# Tuning a minibinder against RecX

The target is the regulatory protein RecX from a Clostridiaceae bacterium, possibly just one domain of it: MKKISSDLKVEGLSDEERALRRRLQDARSEAISFLGLAKKPSGRVAQRLRDEGYDDDIVREVVRELADEGYLDDLAIARRQARQRRGRQAESHFALRQRLLQSGLAHDAVDTALDETLTDRELARDLLDTRFTPELKHLRAADTPPAEKRRLFMRIARLLGSRGFDSELIEELLRRH

The starting design is a 63-residue minibinder: MEELSEDEIWKTMVAFVAAIGYMAYLYNQLKNSGNEDGAEEVLEKLKKYQPEFLQFMEEVYDE

Predicted complex (target, then binder):
Amino acid sequence: MKKISSDLKVEGLSDEERALRRRLQDARSEAISFLGLAKKPSGRVAQRLRDEGYDDDIVREVVRELADEGYLDDLAIARRQARQRRGRQAESHFALRQRLLQSGLAHDAVDTALDETLTDRELARDLLDTRFTPELKHLRAADTPPAEKRRLFMRIARLLGSRGFDSELIEELLRRH
Amino acid sequence: MEELSEDEIWKTMVAFVAAIGYMAYLYNQLKNSGNEDGAEEVLEKLKKYQPEFLQFMEEVYDE
């Protein structure tokens, strides 16, 4: 048997292992250079490394190492983004989740950040109260013509829909009469 | 003429308008991300959905 080969691997790295360590070191250096002084979504770093030709195993390991060392902090980014999407800027959890995942943030970081934020009902109410106060006053006025009320409802519902709120919630918040 | 209740009419209007709003948002997001095939799919759905909304409004309000 090849006990001598086993001993050499214990005391030193094989040529294959040394090549792997060098590629990991090169990929790591590329990722840190790409980051500079900024925090970026881990998926953006992963994409940069894939674009540079590193295979998936190397990309995954480097991203994991940088996250463990604090160079990547998807949760902090997700929390900041979720905090900013309130009031006039509110979005549903569905829309915000899609946008944050598309930016390259990790699924678990996005879900954690959303669990910590206001519910869709609270966000939609906040948006309604901060963005549409004059329209709501008109909707409640007894002398507002029915056609004008319909147009105001539709304008509000369209904006809420564009922020990803579902129609049942929108209907409930705008309650007809 | 359709004989929906006033509440049913209102809920249907909200559903149409909210869906149209979201489809327009989604189209822009897919376009901006470079997903032309996805954006075109959404646009085709929007093109079909808006006439359905207009037909509904005409049936309900005799227009």

The site on RecX is mostly helical. Nonpolar Phe153, Met154, Ala157, Ile170 and Leu174 lie among charged Arg150, Arg158, Glu171 and Arg175, with Phe94, Gln102 and Ser162 farther along. The binder's first helix supplies most of the starting contacts, and its second adds Phe53 and Tyr61.

None of these binders has been made or tested: all structures and binding effects are computed. Each trial changes the binder and is compared with the baseline, the best design so far.

## Trial 1

Q: Ile9 has no lasting contact with RecX, and Gly21 grazes the target's Arg158, Gly161 and Ser162. What does p.Ile9Phe/p.Gly21Ala do?

A: The pair is predicted to destabilize the complex greatly, and no reliable binding mode emerges. Even a methyl group may be too much where glycine lies so near the target, though Phe9 could also be responsible.

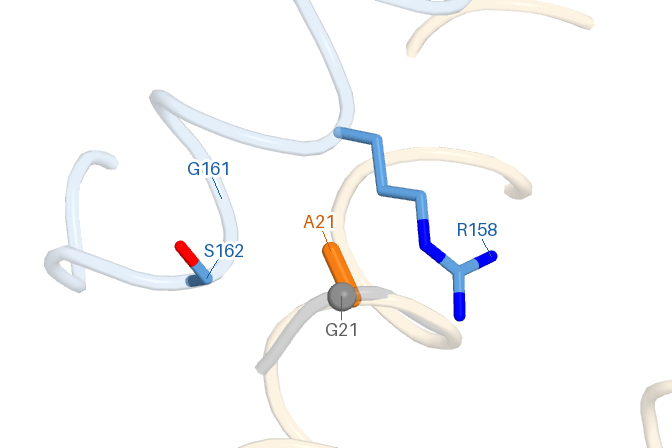
p.Gly21Ala laid onto the baseline's pose near Arg158, Gly161 and Ser162, with the old side chain gray, the new one orange and target residues blue. These views use one predicted model apiece and draw its polar contacts as dashes; the text goes by what most predictions agree on, which may be fewer bonds.

## Trial 2

Q: Trp10 rests against the target's Phe153, Glu171, Leu174, Arg175 and Arg176, while Gly21 skims the surface near Gly161. What comes of p.Trp10Asn/p.Gly21Gln?

A: Predicted affinity decreases sharply, and the binder cannot be placed with confidence. Losing a broad aromatic surface and crowding position 21 are both plausible causes.

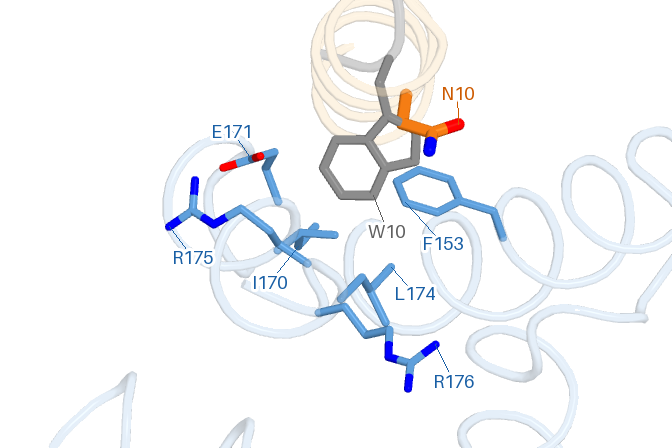
p.Trp10Asn beside target residues Phe153, Ile170, Glu171, Leu174, Arg175 and Arg176.

## Trial 3

Q: Trp10 spans the target's surface from Phe153 and Leu174 to Arg176. How does p.Trp10Phe fare?

A: Predicted binding is improved, and this becomes the baseline. Phe10 keeps Phe153, Glu171, Leu174 and Arg175, giving up only Arg176. The smaller, wholly nonpolar ring probably sits more comfortably in this hydrophobic patch.

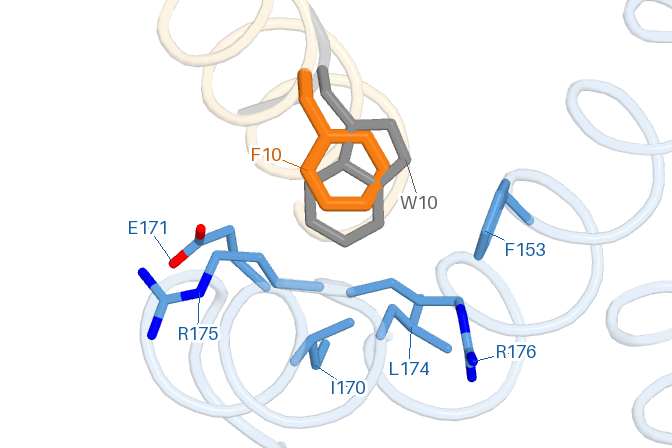
p.Trp10Phe beside target residues Phe153, Ile170, Glu171, Leu174, Arg175 and Arg176.

## Trial 4

Q: Val17 touches the target's Met154, Ala157 and Arg158, and Asp62, in the binder's tail, has no regular partner on RecX. What about p.Val17Ser/p.Asp62Gly?

A: The pair is expected to help, and both substitutions are kept. Ser17 retains Met154 and Ala157 but not Arg158, Gly62 stays free of the target, and the binder's Met13 now reaches Phe153. A smaller residue at 17 may let the helices settle closer, although neither substitution is tried alone.

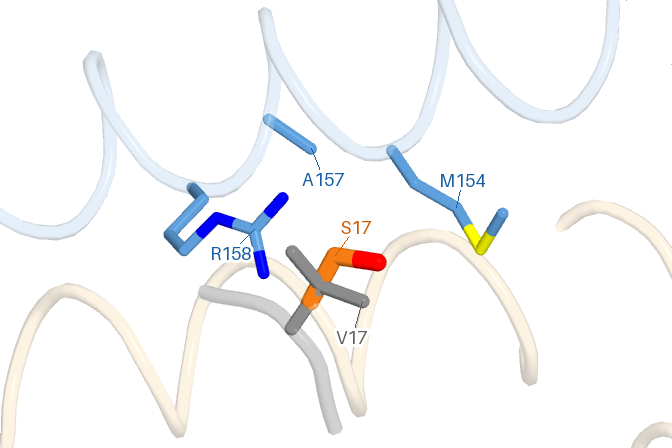
p.Val17Ser with the target's Met154, Ala157 and Arg158.

## Trial 5

Q: Tyr25 leans on the target's Ser162. What is the effect of p.Tyr25His?

A: It is predicted to stabilize the complex and joins the baseline. His25 still meets Ser162, while the binder's Ala18 loses its contact with Ser167. A compact polar ring may suit this polar spot, but the contacts alone don't explain the gain.

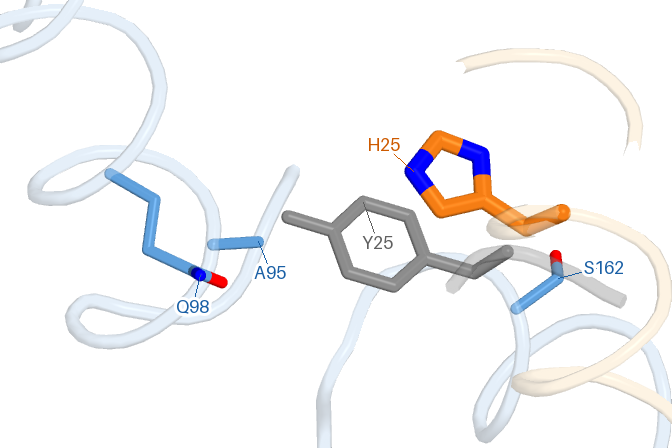
p.Tyr25His with the target's Ala95, Gln98 and Ser162.

## Trial 6

Q: Tyr61, on the second helix, lies against the target's Arg150. What happens with p.Tyr61Gln?

A: Predicted binding is reduced, so Tyr61 stays. Gln61 only brushes Arg150. An aromatic ring offers arginine a broad, electron-rich face, which glutamine probably cannot replace.

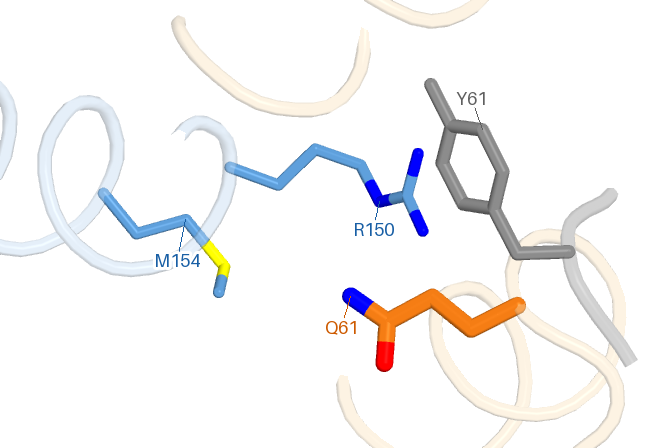
p.Tyr61Gln near the target's Arg150 and Met154.

## Trial 7

Q: Ser17 sits against the target's Met154 and Ala157. What does p.Ser17Tyr do?

A: It is expected to hurt badly and is dropped. Tyr17 touches Met154 and Arg158 but loses Ala157, and the binder's Phe53 comes away from Met154. The bulky ring seems to wedge the surfaces apart.

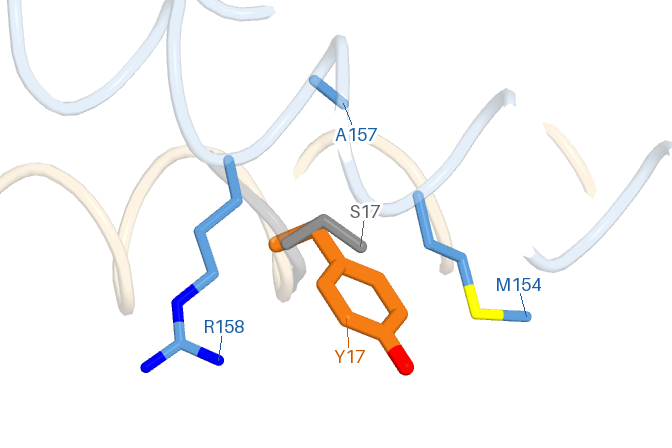
p.Ser17Tyr with the target's Met154, Ala157 and Arg158.

## Trial 8

Q: With Ser17 facing the target's Met154 and Ala157, how does p.Ser17Gln fare?

A: Predicted affinity decreases steeply, and serine remains. The binder adopts a different pose, in which Gln17 has no consistent contact with RecX. Despite its flexibility, glutamine may be too long for the original arrangement.

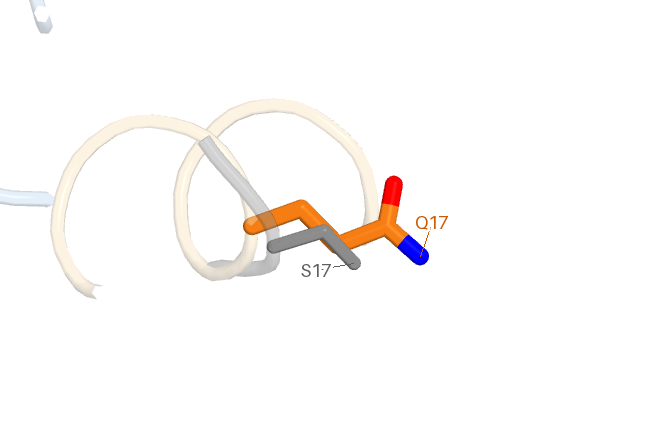
p.Ser17Gln, with the baseline binder laid onto the variant's pose.

## Trial 9

Q: Tyr61's ring contacts the target's Arg150. What comes of p.Tyr61Lys?

A: The substitution is predicted to destabilize the complex and is not kept. Lys61 forms no stable contact with the target. Like glutamine, it lacks a ring, and its positive charge may also push it away from Arg150.

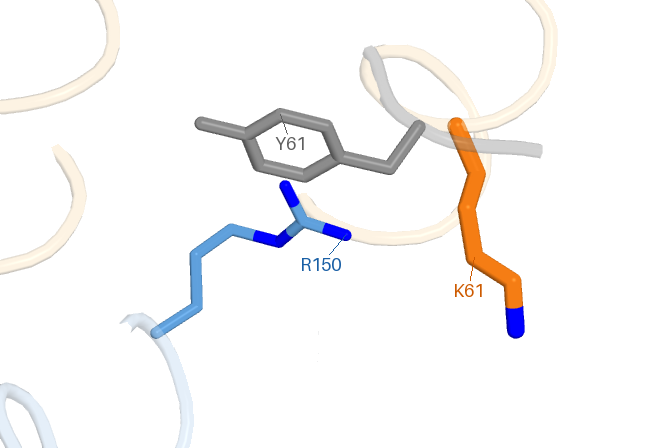
p.Tyr61Lys and the target's Arg150.

## Trial 10

Q: Val14 meets the target's Ile170 and Glu171, while Leu54 makes no sustained contact with RecX. What about p.Val14Ile/p.Leu54Ala?

A: Predicted affinity increases, and both substitutions enter the baseline. Ile14 holds valine's contacts and adds Ala157, whereas Ala54 stays off the target. One extra carbon plausibly fills a hydrophobic gap, though an indirect contribution from Ala54 cannot be excluded.

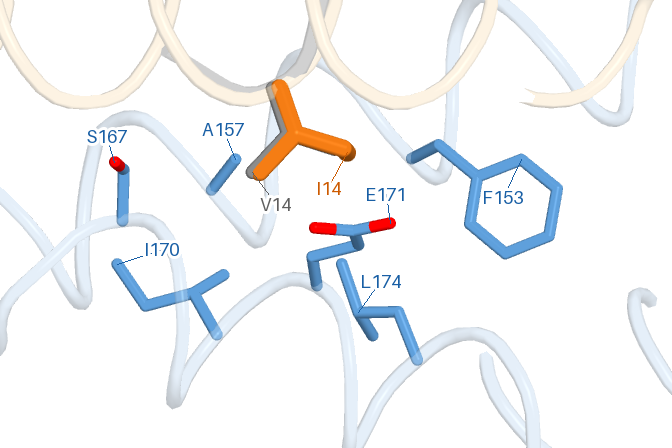
p.Val14Ile among target residues Phe153, Ala157, Ser167, Ile170, Glu171 and Leu174.

## Trial 11

Q: Ile14 nestles against the target's Ala157, Ile170 and Glu171, and Tyr61 against Arg150. What is the effect of p.Ile14Tyr/p.Tyr61Leu?

A: Predicted binding is greatly reduced, with no dependable model of the complex, so the baseline stands. Tyrosine may overfill the space at 14. The ring at 61 is removed too, which is predicted to be costly in trials 6 and 9, so the two effects cannot be separated.

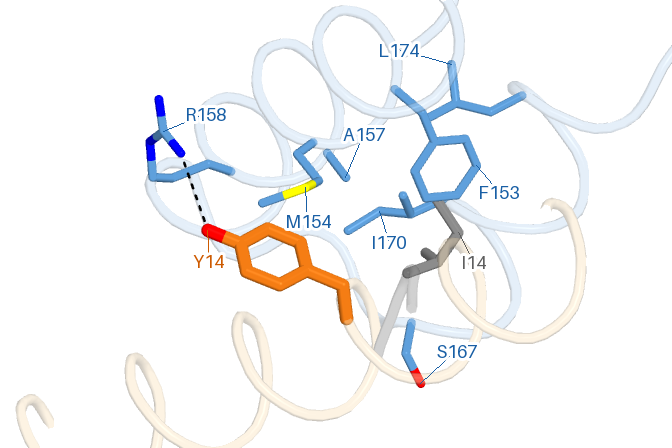
p.Ile14Tyr among target residues Phe153, Met154, Ala157, Arg158, Ser167, Ile170 and Leu174.

## Trial 12

Q: Gly21 lightly touches the target's Arg158, Gly161 and Ser162, and Phe53 rests on Met154. What happens with p.Gly21Asp/p.Phe53Met?

A: The pair is expected to hurt severely and is discarded. The binder's placement becomes uncertain. Aspartate could in principle pair with Arg158, but may lack the room. Every variant that replaces Gly21 fares this way, which suggests a tight spot, although each carries a second substitution.

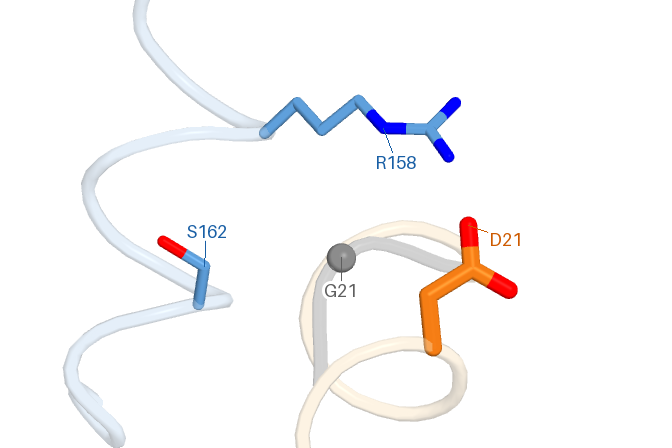
p.Gly21Asp near the target's Arg158 and Ser162.

## Trial 13

Q: Ser17 contacts the target's Met154 and Ala157, one residue from Arg158. What does p.Ser17Glu do?

A: Predicted affinity decreases, and serine stays. Glu17 keeps both contacts and forms a salt bridge with Arg158, which the binder's Ile20 now touches too, but Met13 loses Phe153. The charge pair may offset part of the cost of a longer side chain, which would explain a milder loss than with glutamine.

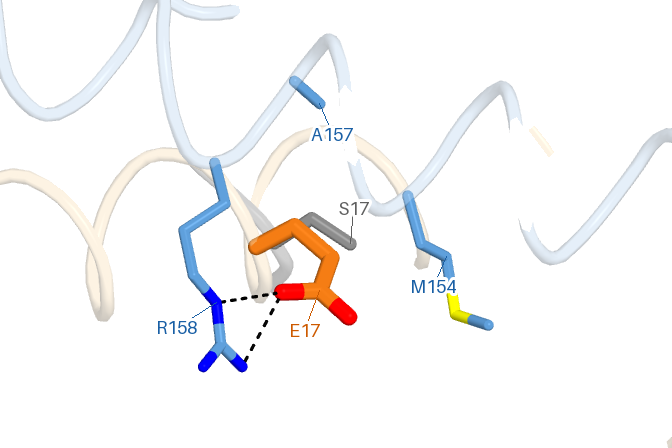
p.Ser17Glu with the target's Met154, Ala157 and Arg158.

## Trial 14

Q: Ser33 hydrogen-bonds to the target's Gln102 in the starting design, but has no firm contact in the baseline. How does p.Ser33Glu fare?

A: Predicted binding is essentially unchanged, and the substitution is not adopted. Glu33 hydrogen-bonds to Gln102, and the binder's Tyr22 gains a hydrogen bond to Gln98. Bonds at the rim probably earn little because water offers similar partners.

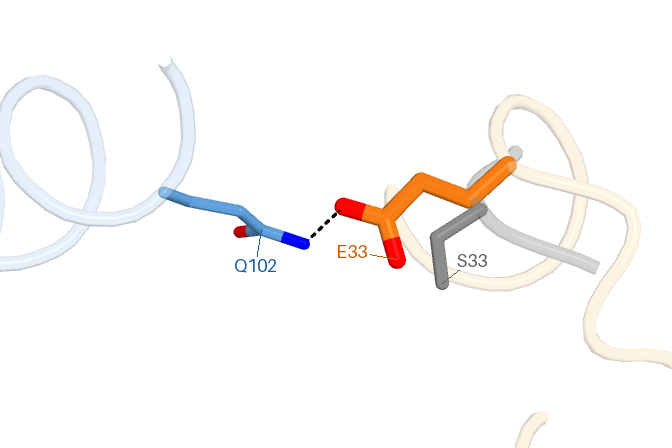
p.Ser33Glu and the target's Gln102.

## Trial 15

Q: Ser17 lies next to the target's Met154 and Ala157. What comes of p.Ser17Phe?

A: It is predicted to destabilize the complex strongly and is set aside. No convincing docked structure results. Phenylalanine matches these neighbors in hydrophobicity, so size is the likelier problem, as with tyrosine.

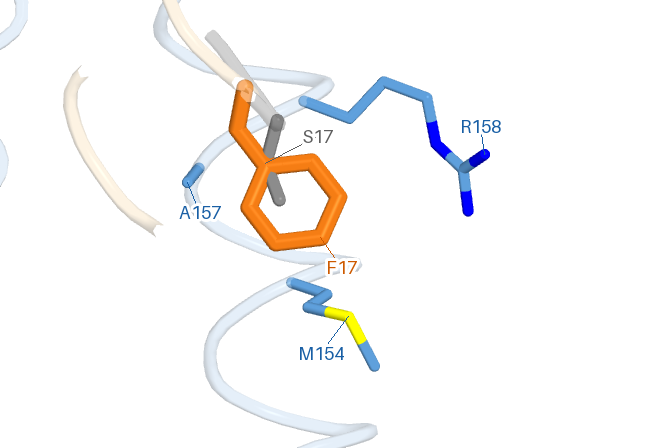
p.Ser17Phe laid onto the baseline's pose, with the target's Met154, Ala157 and Arg158.

## Trial 16

Q: Gln29 hydrogen-bonds to the target's Gln102, and Gln50 has no persistent contact with RecX. What about p.Gln29Lys/p.Gln50Glu?

A: Predicted affinity stays about level, and the baseline is retained. Lys29 preserves the bond to Gln102, and Glu50 remains clear of the target. Either long polar side chain seems able to serve at 29.

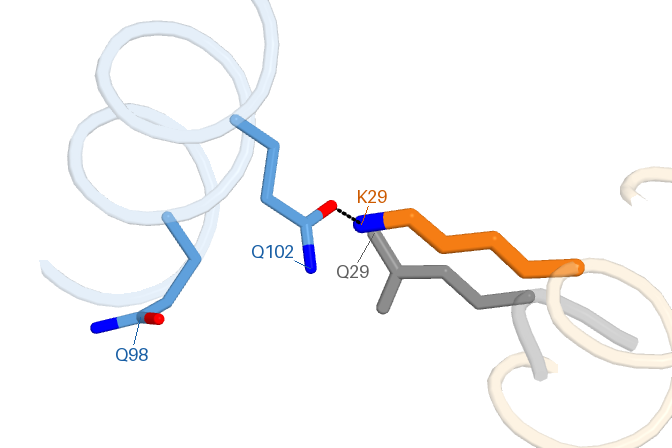
p.Gln29Lys near the target's Gln98 and Gln102.

## Trial 17

Q: Phe53 presses against the target's Met154. What happens with p.Phe53Ile?

A: The substitution is expected to hurt, so Phe53 stays. Ile53 still touches Met154, so the contacts don't show why. Methionine often interacts well with aromatic rings, and a smaller, branched side chain may cover it less fully.

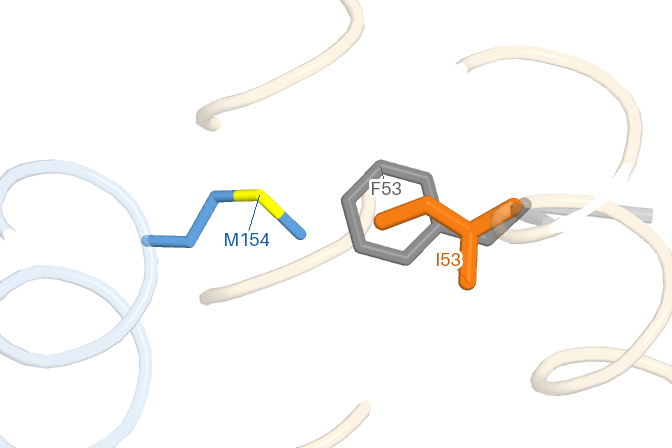
p.Phe53Ile and the target's Met154.

## The final design

The best design comes from trial 10 and carries p.Trp10Phe/p.Val14Ile/p.Val17Ser/p.Tyr25His/p.Leu54Ala/p.Asp62Gly. Its predicted binding is greatly improved over the start, and its interface is modelled with confidence.

Its sequence is: MEELSEDEIFKTMIAFSAAIGYMAHLYNQLKNSGNEDGAEEVLEKLKKYQPEFAQFMEEVYGE

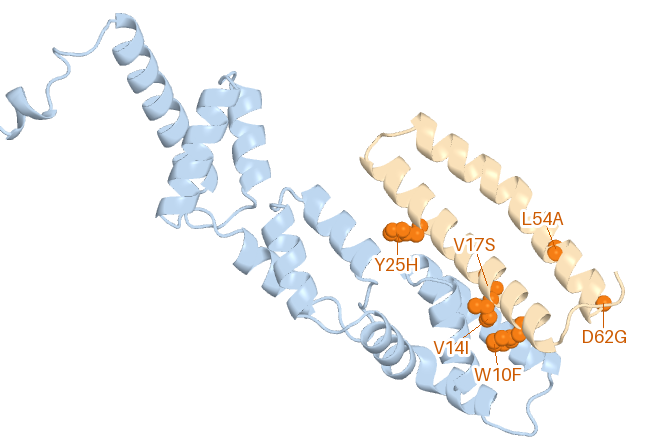
The whole final complex, with RecX pale blue, the binder pale orange and side chains that differ from the start as orange spheres.

## What RecX wants from a binder

The predictions favor a closely fitted hydrophobic core on the first helix. That means phenylalanine at 10 against the target's Phe153 and Leu174, and a medium aliphatic residue such as isoleucine at 14 against Ala157 and Ile170. The binder's Met13, never varied, covers Arg150, Phe153 and Met154.

They also favor a small residue such as serine at 17 and, less certainly, glycine at 21. Histidine is preferred to tyrosine at 25, beside the target's Ser162. On the second helix, aromatic rings come out ahead: Phe53 on the target's Met154 and Tyr61 on Arg150. In the final model, the binder's Asp7 and Glu63 flank this core with salt bridges to Arg175 and Arg150, though neither is varied.

The predictions argue against long or bulky side chains at 17, even one that gains a salt bridge, and against giving up the rings at 53 and 61. Extra hydrogen bonds near the target's Gln98 and Gln102 bring no clear predicted gain.